# Designing a minibinder for an Actinomyces septum formation family protein

Our target is a septum formation family protein from Actinomyces, possibly just one domain of it.

Target sequence: MPWPLGTCLSRTTSVVGGTSVSQVDCSQADWIVFAGGTFDPATTASSASEALTDDPQIKITCTRTYAERYGLDLSTSYSINTLGPSDQEWEAGNRGFACVLGRL

We begin with this 73-residue minibinder: SRYVTFDVYVPFVDDPAEQAARFERAVRRLARRQGLRLTPAELERGLALVRAAHARGPSAHIHVRVRLPVLDD

Predicted starting complex, target first:
């Protein structure tokens, strides 16, 4: 898992080959980490981007149920997203992911 | 084209026009926070999904998976 549970993250910057974020103060955060894990070790995906759409570990981990533990307000709009490794990190064997919650 | 996808949840409201307006505001805020562009094509795709989900009846939230394009450099 790339960040501890409850870590507050800035906006994501989507670039060729991956996503970039940084840890920030929670009063300024776009995302909070509410869960995480590792991609299925049997995955045949060539990149995290390919794996993110269908990986069984993400499907059972990045759920609304787990997000509710981190103070999800059901009266608001929100987004759930998964952050995985870059293409370079994936090729180096990195299989960690984080589930993040963003209030809209 | 490359896309980043997000699961977006918007509280249900009875008026379909207000439901669409709430979705659009949520997605525009999402795109701005992520530095991603919300194209008319992707907005219209999302709005069609919202209308279909709304027509299925009341729920706590309308859930739509939104995709936003990433610029290639």
């Amino acid at each position: 898992m790339p960040w501890p549970l409850g870590t507050c993250l800035s906006r994501t910057t989507s670039v060729v080959g991956g996503t970039s974020v940084s840890q920030v103060d929670c009063s300024q955060a776009d995302w909070i980490v509410f869960a995480g894990g590792t991609f299925d070790p049997a995955t045949t995906a060539s990149s995290a981007s390919e794996a993110l759409t269908d990986d069984p570990q993400i499907k059972i981990t990045c759920t609304r149920t787990y997000a509710e533990r981190y103070g999800l307000d059901l009266s608001t709009s929100y987004s759930i997203n998964t952050l995985g490794p870059s293409d370079q990190e994936w090729e180096a064997g990195n299989r960690g992911f984080a589930c993040v919650l963003g209030r809209l | 084209s490359r896309y980043v996808t997000f699961d977006v949840y918007v509280p249900f409201v009875d008026d379909p026009a207000e439901q669409a307006a709430r979705f659009e505001r949520a997605v525009r805020r999402l795109a701005r926070r992520q530095g991603l562009r919300l194209t008319p094509a992707e907005l219209e795709r999302g709005l069609a999904l919202v209308r279909a989900a709304h027509a299925r009846g009341p729920s706590a939230h309308i859930h739509v998976r939104v995709r936003l394009p990433v610029l290639d450099d």

The site centers on a target strand running from Tyr78 to Asn81. Toward one side lie Arg11, Asp30, Trp31 and Leu104; toward the other, the loop from Leu74 to Ser77 and a helix carrying Arg64. The binder pairs its first strand with the target strand through backbone hydrogen bonds from Asp7 and Tyr9, and lays its first helix across the target's Trp31 and Leu104.

However plausible they seem, all structures and binding effects here are computed, not measured.

## 1. F6W

F6W is expected to leave the strength of the complex about unchanged. Phe6, on the binder's first strand, rests against the target's Trp31 and Asn81. The larger tryptophan ring finds the same partners and no new ones, so the starting design remains the running best.

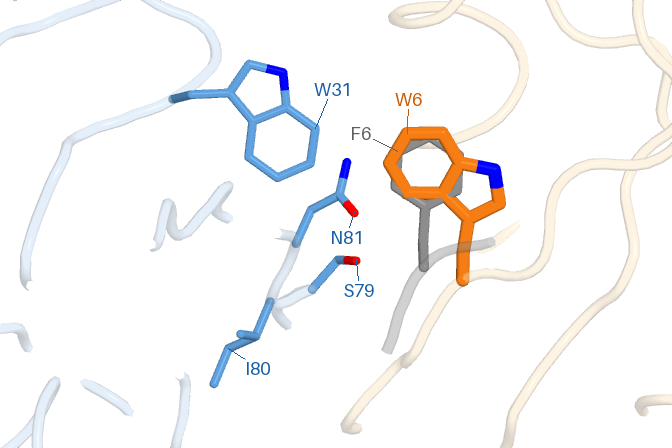
F6W, with the old side chain in gray, the new one in orange, and target residues Trp31, Ser79, Ile80 and Asn81 in blue. The close-ups each come from a single predicted structure, whose polar contacts are dashed; only those that persist from model to model count as bonds in the text.

## 2. F6Q

The F6Q mutant looks, in prediction, neither better nor worse than the running best. Glutamine gives up the target's Trp31, keeps Asn81 and hydrogen-bonds to Ser79, which loses its bond to the binder's Asp7 backbone. Gains and losses may roughly cancel, and we keep phenylalanine.

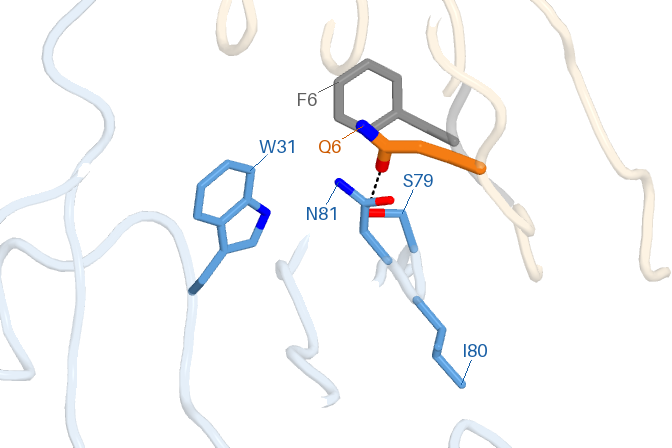
F6Q beside the target's Trp31, Ser79 and Asn81.

## 3. F6V+Y9L+P11G

In the modelled complex, F6V+Y9L+P11G binds far less favorably than the running best. The first strand loses two aromatic rings, including Tyr9 against the target's Tyr78 and Ile80, plus a proline that lies along the target's loop. The mutant cannot be placed reliably, so we can only suspect that a leaner, more flexible strand fits poorly.

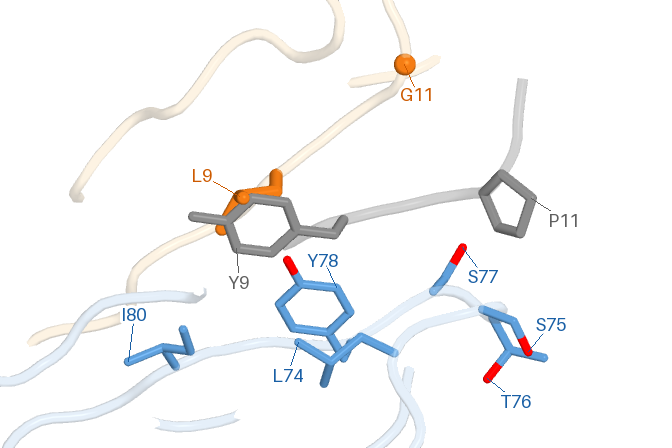
Y9L+P11G with the target's Leu74 to Tyr78 and Ile80.

## 4. Y9N+R33H+Q34R

Under Y9N+R33H+Q34R, predicted binding is far worse. The binder shifts, and its Asn9 keeps the backbone pairing but loses the target's Ile80. On the helix, His33 cannot reproduce Arg33's salt bridge to the target's Asp30 or its hydrogen bond to the Arg103 backbone. Arg34 retains only the target's Trp31, losing Arg11 and Thr12. Any of these losses could contribute.

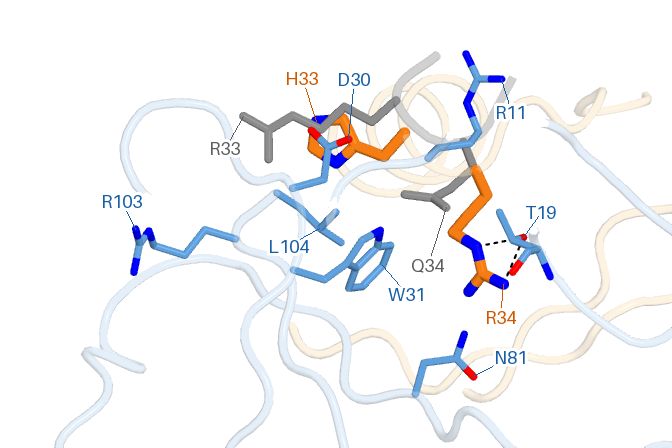
R33H+Q34R near the target's Arg11, Asp30, Trp31 and Arg103.

## 5. L30Y

L30Y leaves the binder's modelled hold looser than that of the running best. Leu30, on the helix, nestles against the target's Trp31 and Leu104. Tyrosine keeps Leu104, reaches the target's Ser79 and hydrogen-bonds to Asn81, but loses Trp31, while hydrogen bonds from the binder's Asp7 and Gln34 also go. This hydrophobic patch seems to suit leucine better than a long ring with a polar tip.

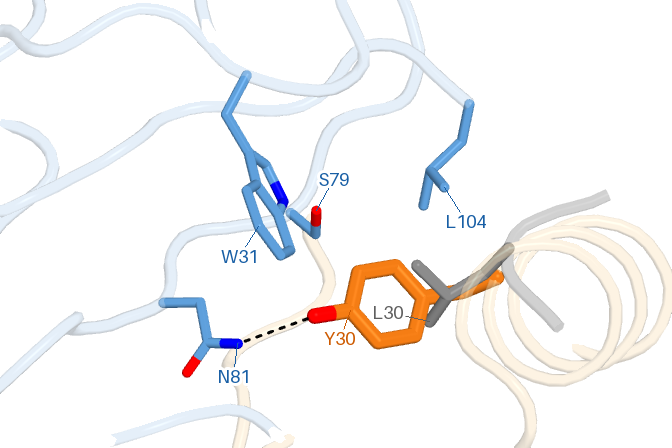
L30Y among the target's Trp31, Ser79, Asn81 and Leu104.

## 6. R2L+Y9V+R33Y+A60Y

R2L+Y9V+R33Y+A60Y is predicted to make a far looser binder. It removes the Tyr9 ring and the charge that pairs Arg33 with the target's Asp30, and alters two loop positions near the target's Val16 and Arg64. With no trustworthy model of this complex, we cannot apportion the damage.

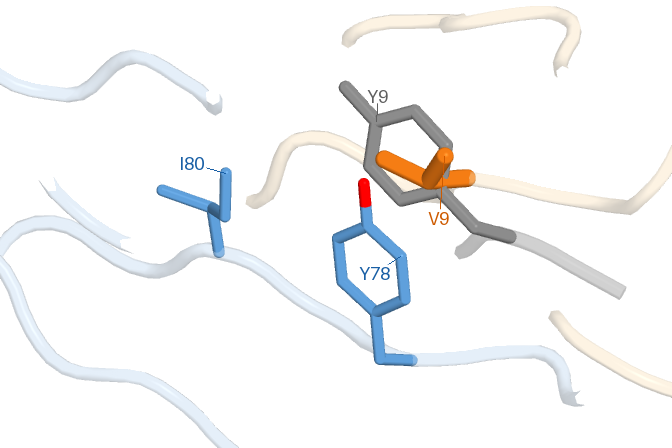
Y9V opposite the target's Tyr78 and Ile80.

## 7. R29K

R29K is expected to strengthen the complex. Arg29, on the helix, leans on the target's Leu104 and hydrogen-bonds to its backbone. Lysine keeps the charge and the packing but drops the bond, so the contacts do not explain the gain. We carry R29K forward in the new running best.

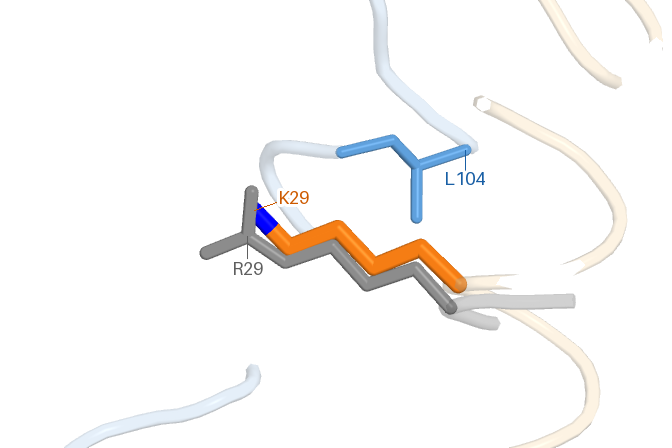
R29K next to the target's Leu104.

## 8. L30Q+R33E+H61Y

The L30Q+R33E+H61Y mutant is predicted to be a worse binder than the running best. Glu33 puts a negative charge beside the target's Asp30, probably turning attraction into repulsion. Gln30 trades the target's Trp31 for a hydrogen bond to Ser79. On the second strand, Tyr61 meets the target's Arg64 but lacks histidine's bonds to the Leu74 and Thr76 backbone. None of these effects is tested alone.

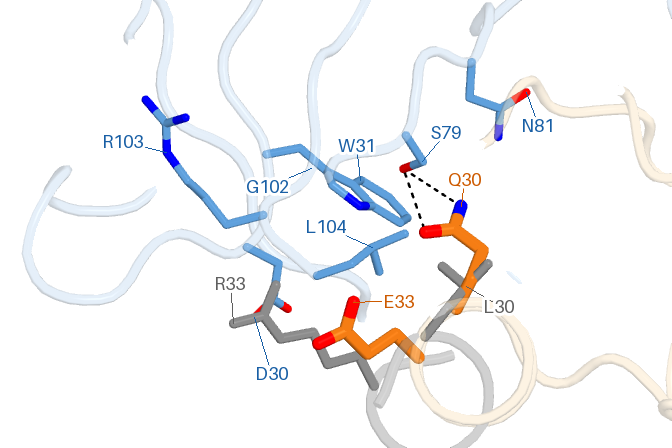
L30Q+R33E with the target's Asp30, Trp31, Ser79 and Leu104.

## 9. V4Q+V8Y+K29M+Q34Y

As computed, V4Q+V8Y+K29M+Q34Y binds far less favorably than the running best. The two strand valines only graze the target, while Lys29 and Gln34 lie against its Leu104 and Trp31. Two added tyrosines might crowd the interface, but the mutant's placement is too uncertain to tell.

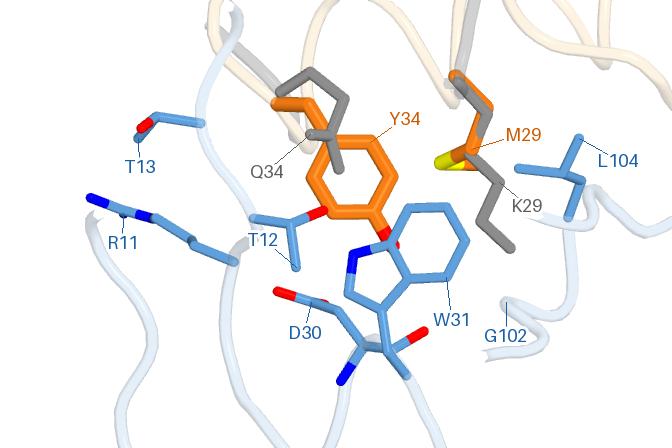
K29M+Q34Y, laid onto the earlier design's pose, near the target's Arg11, Trp31 and Leu104.

## 10. F6W

Under F6W, now with Lys29 in place, predicted binding is worse. Tryptophan again touches the target's Trp31 and Asn81, just as phenylalanine does, so the contacts offer no explanation. A substitution that looks neutral in one background need not look so in another.

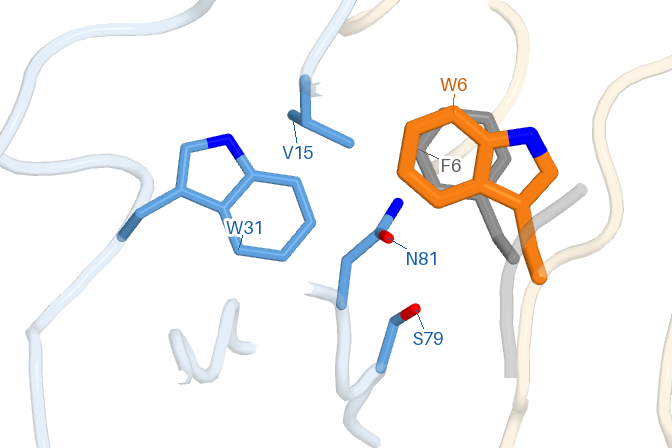
F6W with the target's Val15, Trp31, Ser79 and Asn81.

## 11. V4I+T5P+Q34E+G35R

V4I+T5P+Q34E+G35R leaves the binder's predicted hold tighter. Glu34 forms a salt bridge with the target's Arg11 and a hydrogen bond to Trp31, although it sits near the like-charged Asp30. Arg35 reaches the target's Thr12 and Ser14, where glycine has no lasting contact, while Ile4 and Pro5 only brush the surface.

Elsewhere, the binder's Arg2 pairs with the target's Asp87, and the binder's Arg65 bonds to the target's Thr53 backbone. The added polar contacts plausibly help, but the four substitutions share the credit, and all join the running best.

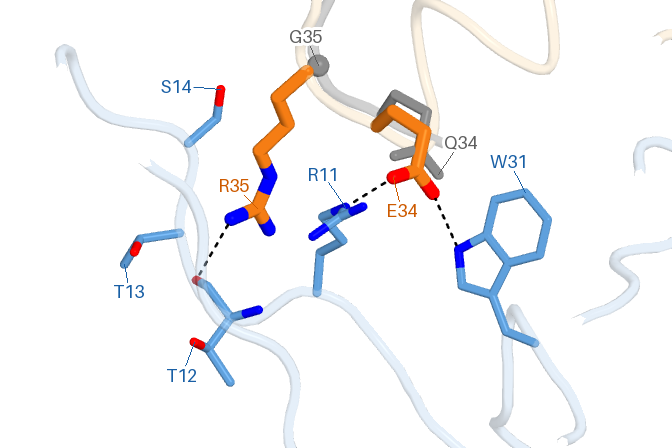
Q34E+G35R beside the target's Arg11, Thr12, Ser14 and Trp31.

## 12. Y9A

Y9A is expected to make the binder far looser than the running best. By now, Tyr9 lies against the target's Arg64, Tyr78 and Ile80. Alanine keeps its contact and backbone hydrogen bond with Tyr78 but loses the other two, and the new links from the binder's Arg2 and Arg65 disappear. Because this substitution comes alone, we can infer that backbone pairing is not enough here: the side chain matters, probably by bridging strand and helix on the target.

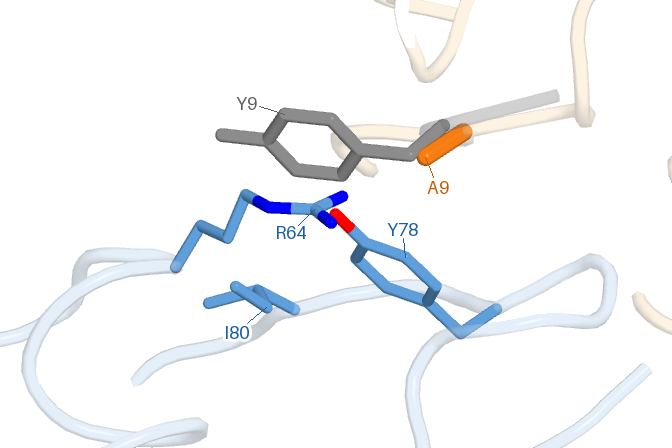
Y9A facing the target's Arg64, Tyr78 and Ile80.

## 13. P11Y+H61D+R65D+V70I

P11Y+H61D+R65D+V70I is expected to weaken the complex. Asp61 gains a salt bridge with the target's Arg64 but gives up Tyr78 and the bonds to the neighboring loop. Tyr11 loses proline's close fit against the target's Thr76 and Ser77, Asp65 lets go of the target's Thr53, and Ile70 finds no partner. One new charge pair apparently cannot cover these losses.

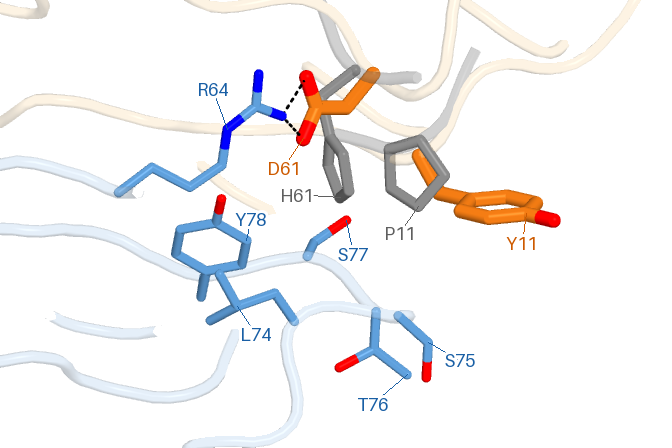
P11Y+H61D with the target's Arg64 and Leu74 to Tyr78.

## 14. H61E+P69E+D72G

The H61E+P69E+D72G mutant looks, as modelled, like a better binder than the running best. Glu61 also gives up histidine's bonds to the loop and pairs with the target's Arg64, but it stays against Tyr78 and hydrogen-bonds to it. Glu69 and Gly72 make no lasting target contact, so Glu61 is the likeliest contributor, though it is not tested alone. We carry all three forward.

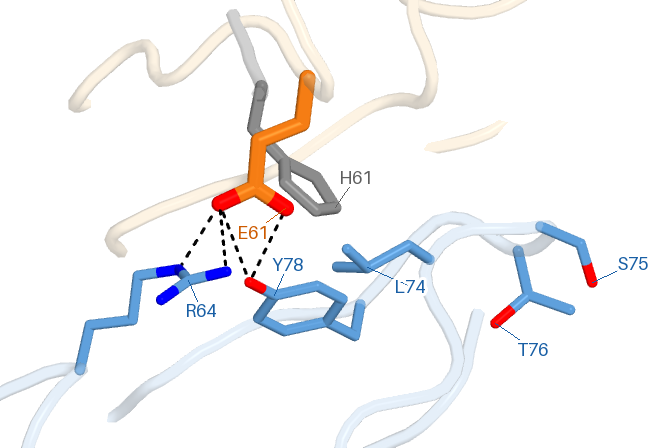
H61E near the target's Arg64, Leu74, Thr76 and Tyr78.

## 15. R2H+L30T+R33E

In the computed complex, R2H+L30T+R33E binds far less favorably than the running best. His2 loses the salt bridge to the target's Asp87, and the small, polar Thr30 gives up leucine's packing against the target's Trp31, Ser79 and Leu104. Glu33 finds the target's Arg11 but abandons Asp30 and Arg103. Again, a new salt bridge seems insufficient to offset several losses.

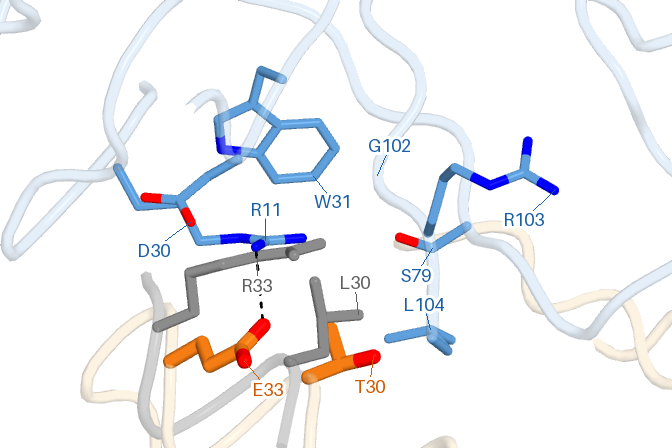
L30T+R33E among the target's Arg11, Asp30, Trp31 and Leu104.

## 16. I4A+A26G+L30I+E61D

Under I4A+A26G+L30I+E61D, predicted binding is worse. Ile4 has by now settled against the target's Ser49 and Leu52, which alanine cannot reach. Gly26 nearly loses the target's Leu104, and Ile30 loses its Trp31. Asp61 keeps both polar links but no longer lies snugly against the target's Tyr78. Although the binder's Glu34 gains hydrogen bonds, the scattered loss of packing probably outweighs them.

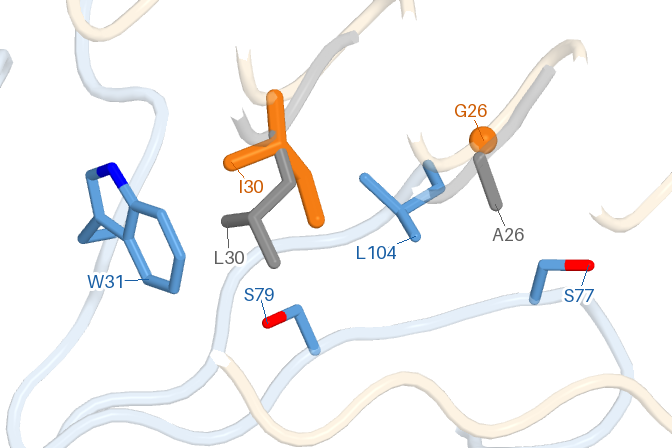
A26G+L30I beside the target's Trp31, Ser79 and Leu104.

## What this target wants from a binder

The best design overall is mutant 14, predicted to bind far better than the start. It carries V4I+T5P+R29K+Q34E+G35R+H61E+P69E+D72G.

Its sequence: SRYIPFDVYVPFVDDPAEQAARFERAVRKLARRERLRLTPAELERGLALVRAAHARGPSAEIHVRVRLEVLGD

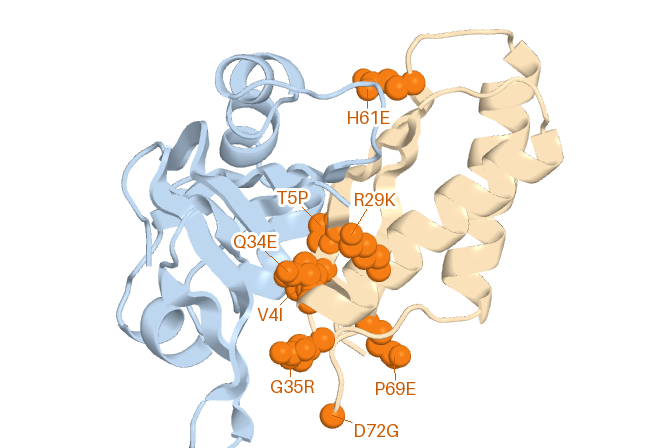
The final complex, with the target in pale blue, the binder in pale orange and side chains that differ from the start as orange spheres.

The predictions favor a binder strand that pairs with the target's Tyr78 to Ile80 and presents a large aromatic side chain at position 9. Tyrosine there is our clearest anchor, and every mutant replacing it fares far worse. Along that strand, Ile4, Pro5, Phe6 and Pro11 add packing; position 6 tolerates some change, though neither replacement helps.

On the helix, the predictions favor leucine at 30 against the target's Trp31 and Leu104, with alanine at 26 and lysine at 29 alongside. Around this core they favor complementary charges: the binder's Arg33, Glu34, Glu61 and Arg2 face the target's Asp30, Arg11, Arg64 and Asp87, respectively. Support for those pairs comes from combined substitutions, so their individual worth is uncertain.

The models argue against shrinking binder position 9, putting a polar or bulky residue at 30, placing an acid at 33, or giving up close packing for an extra polar contact.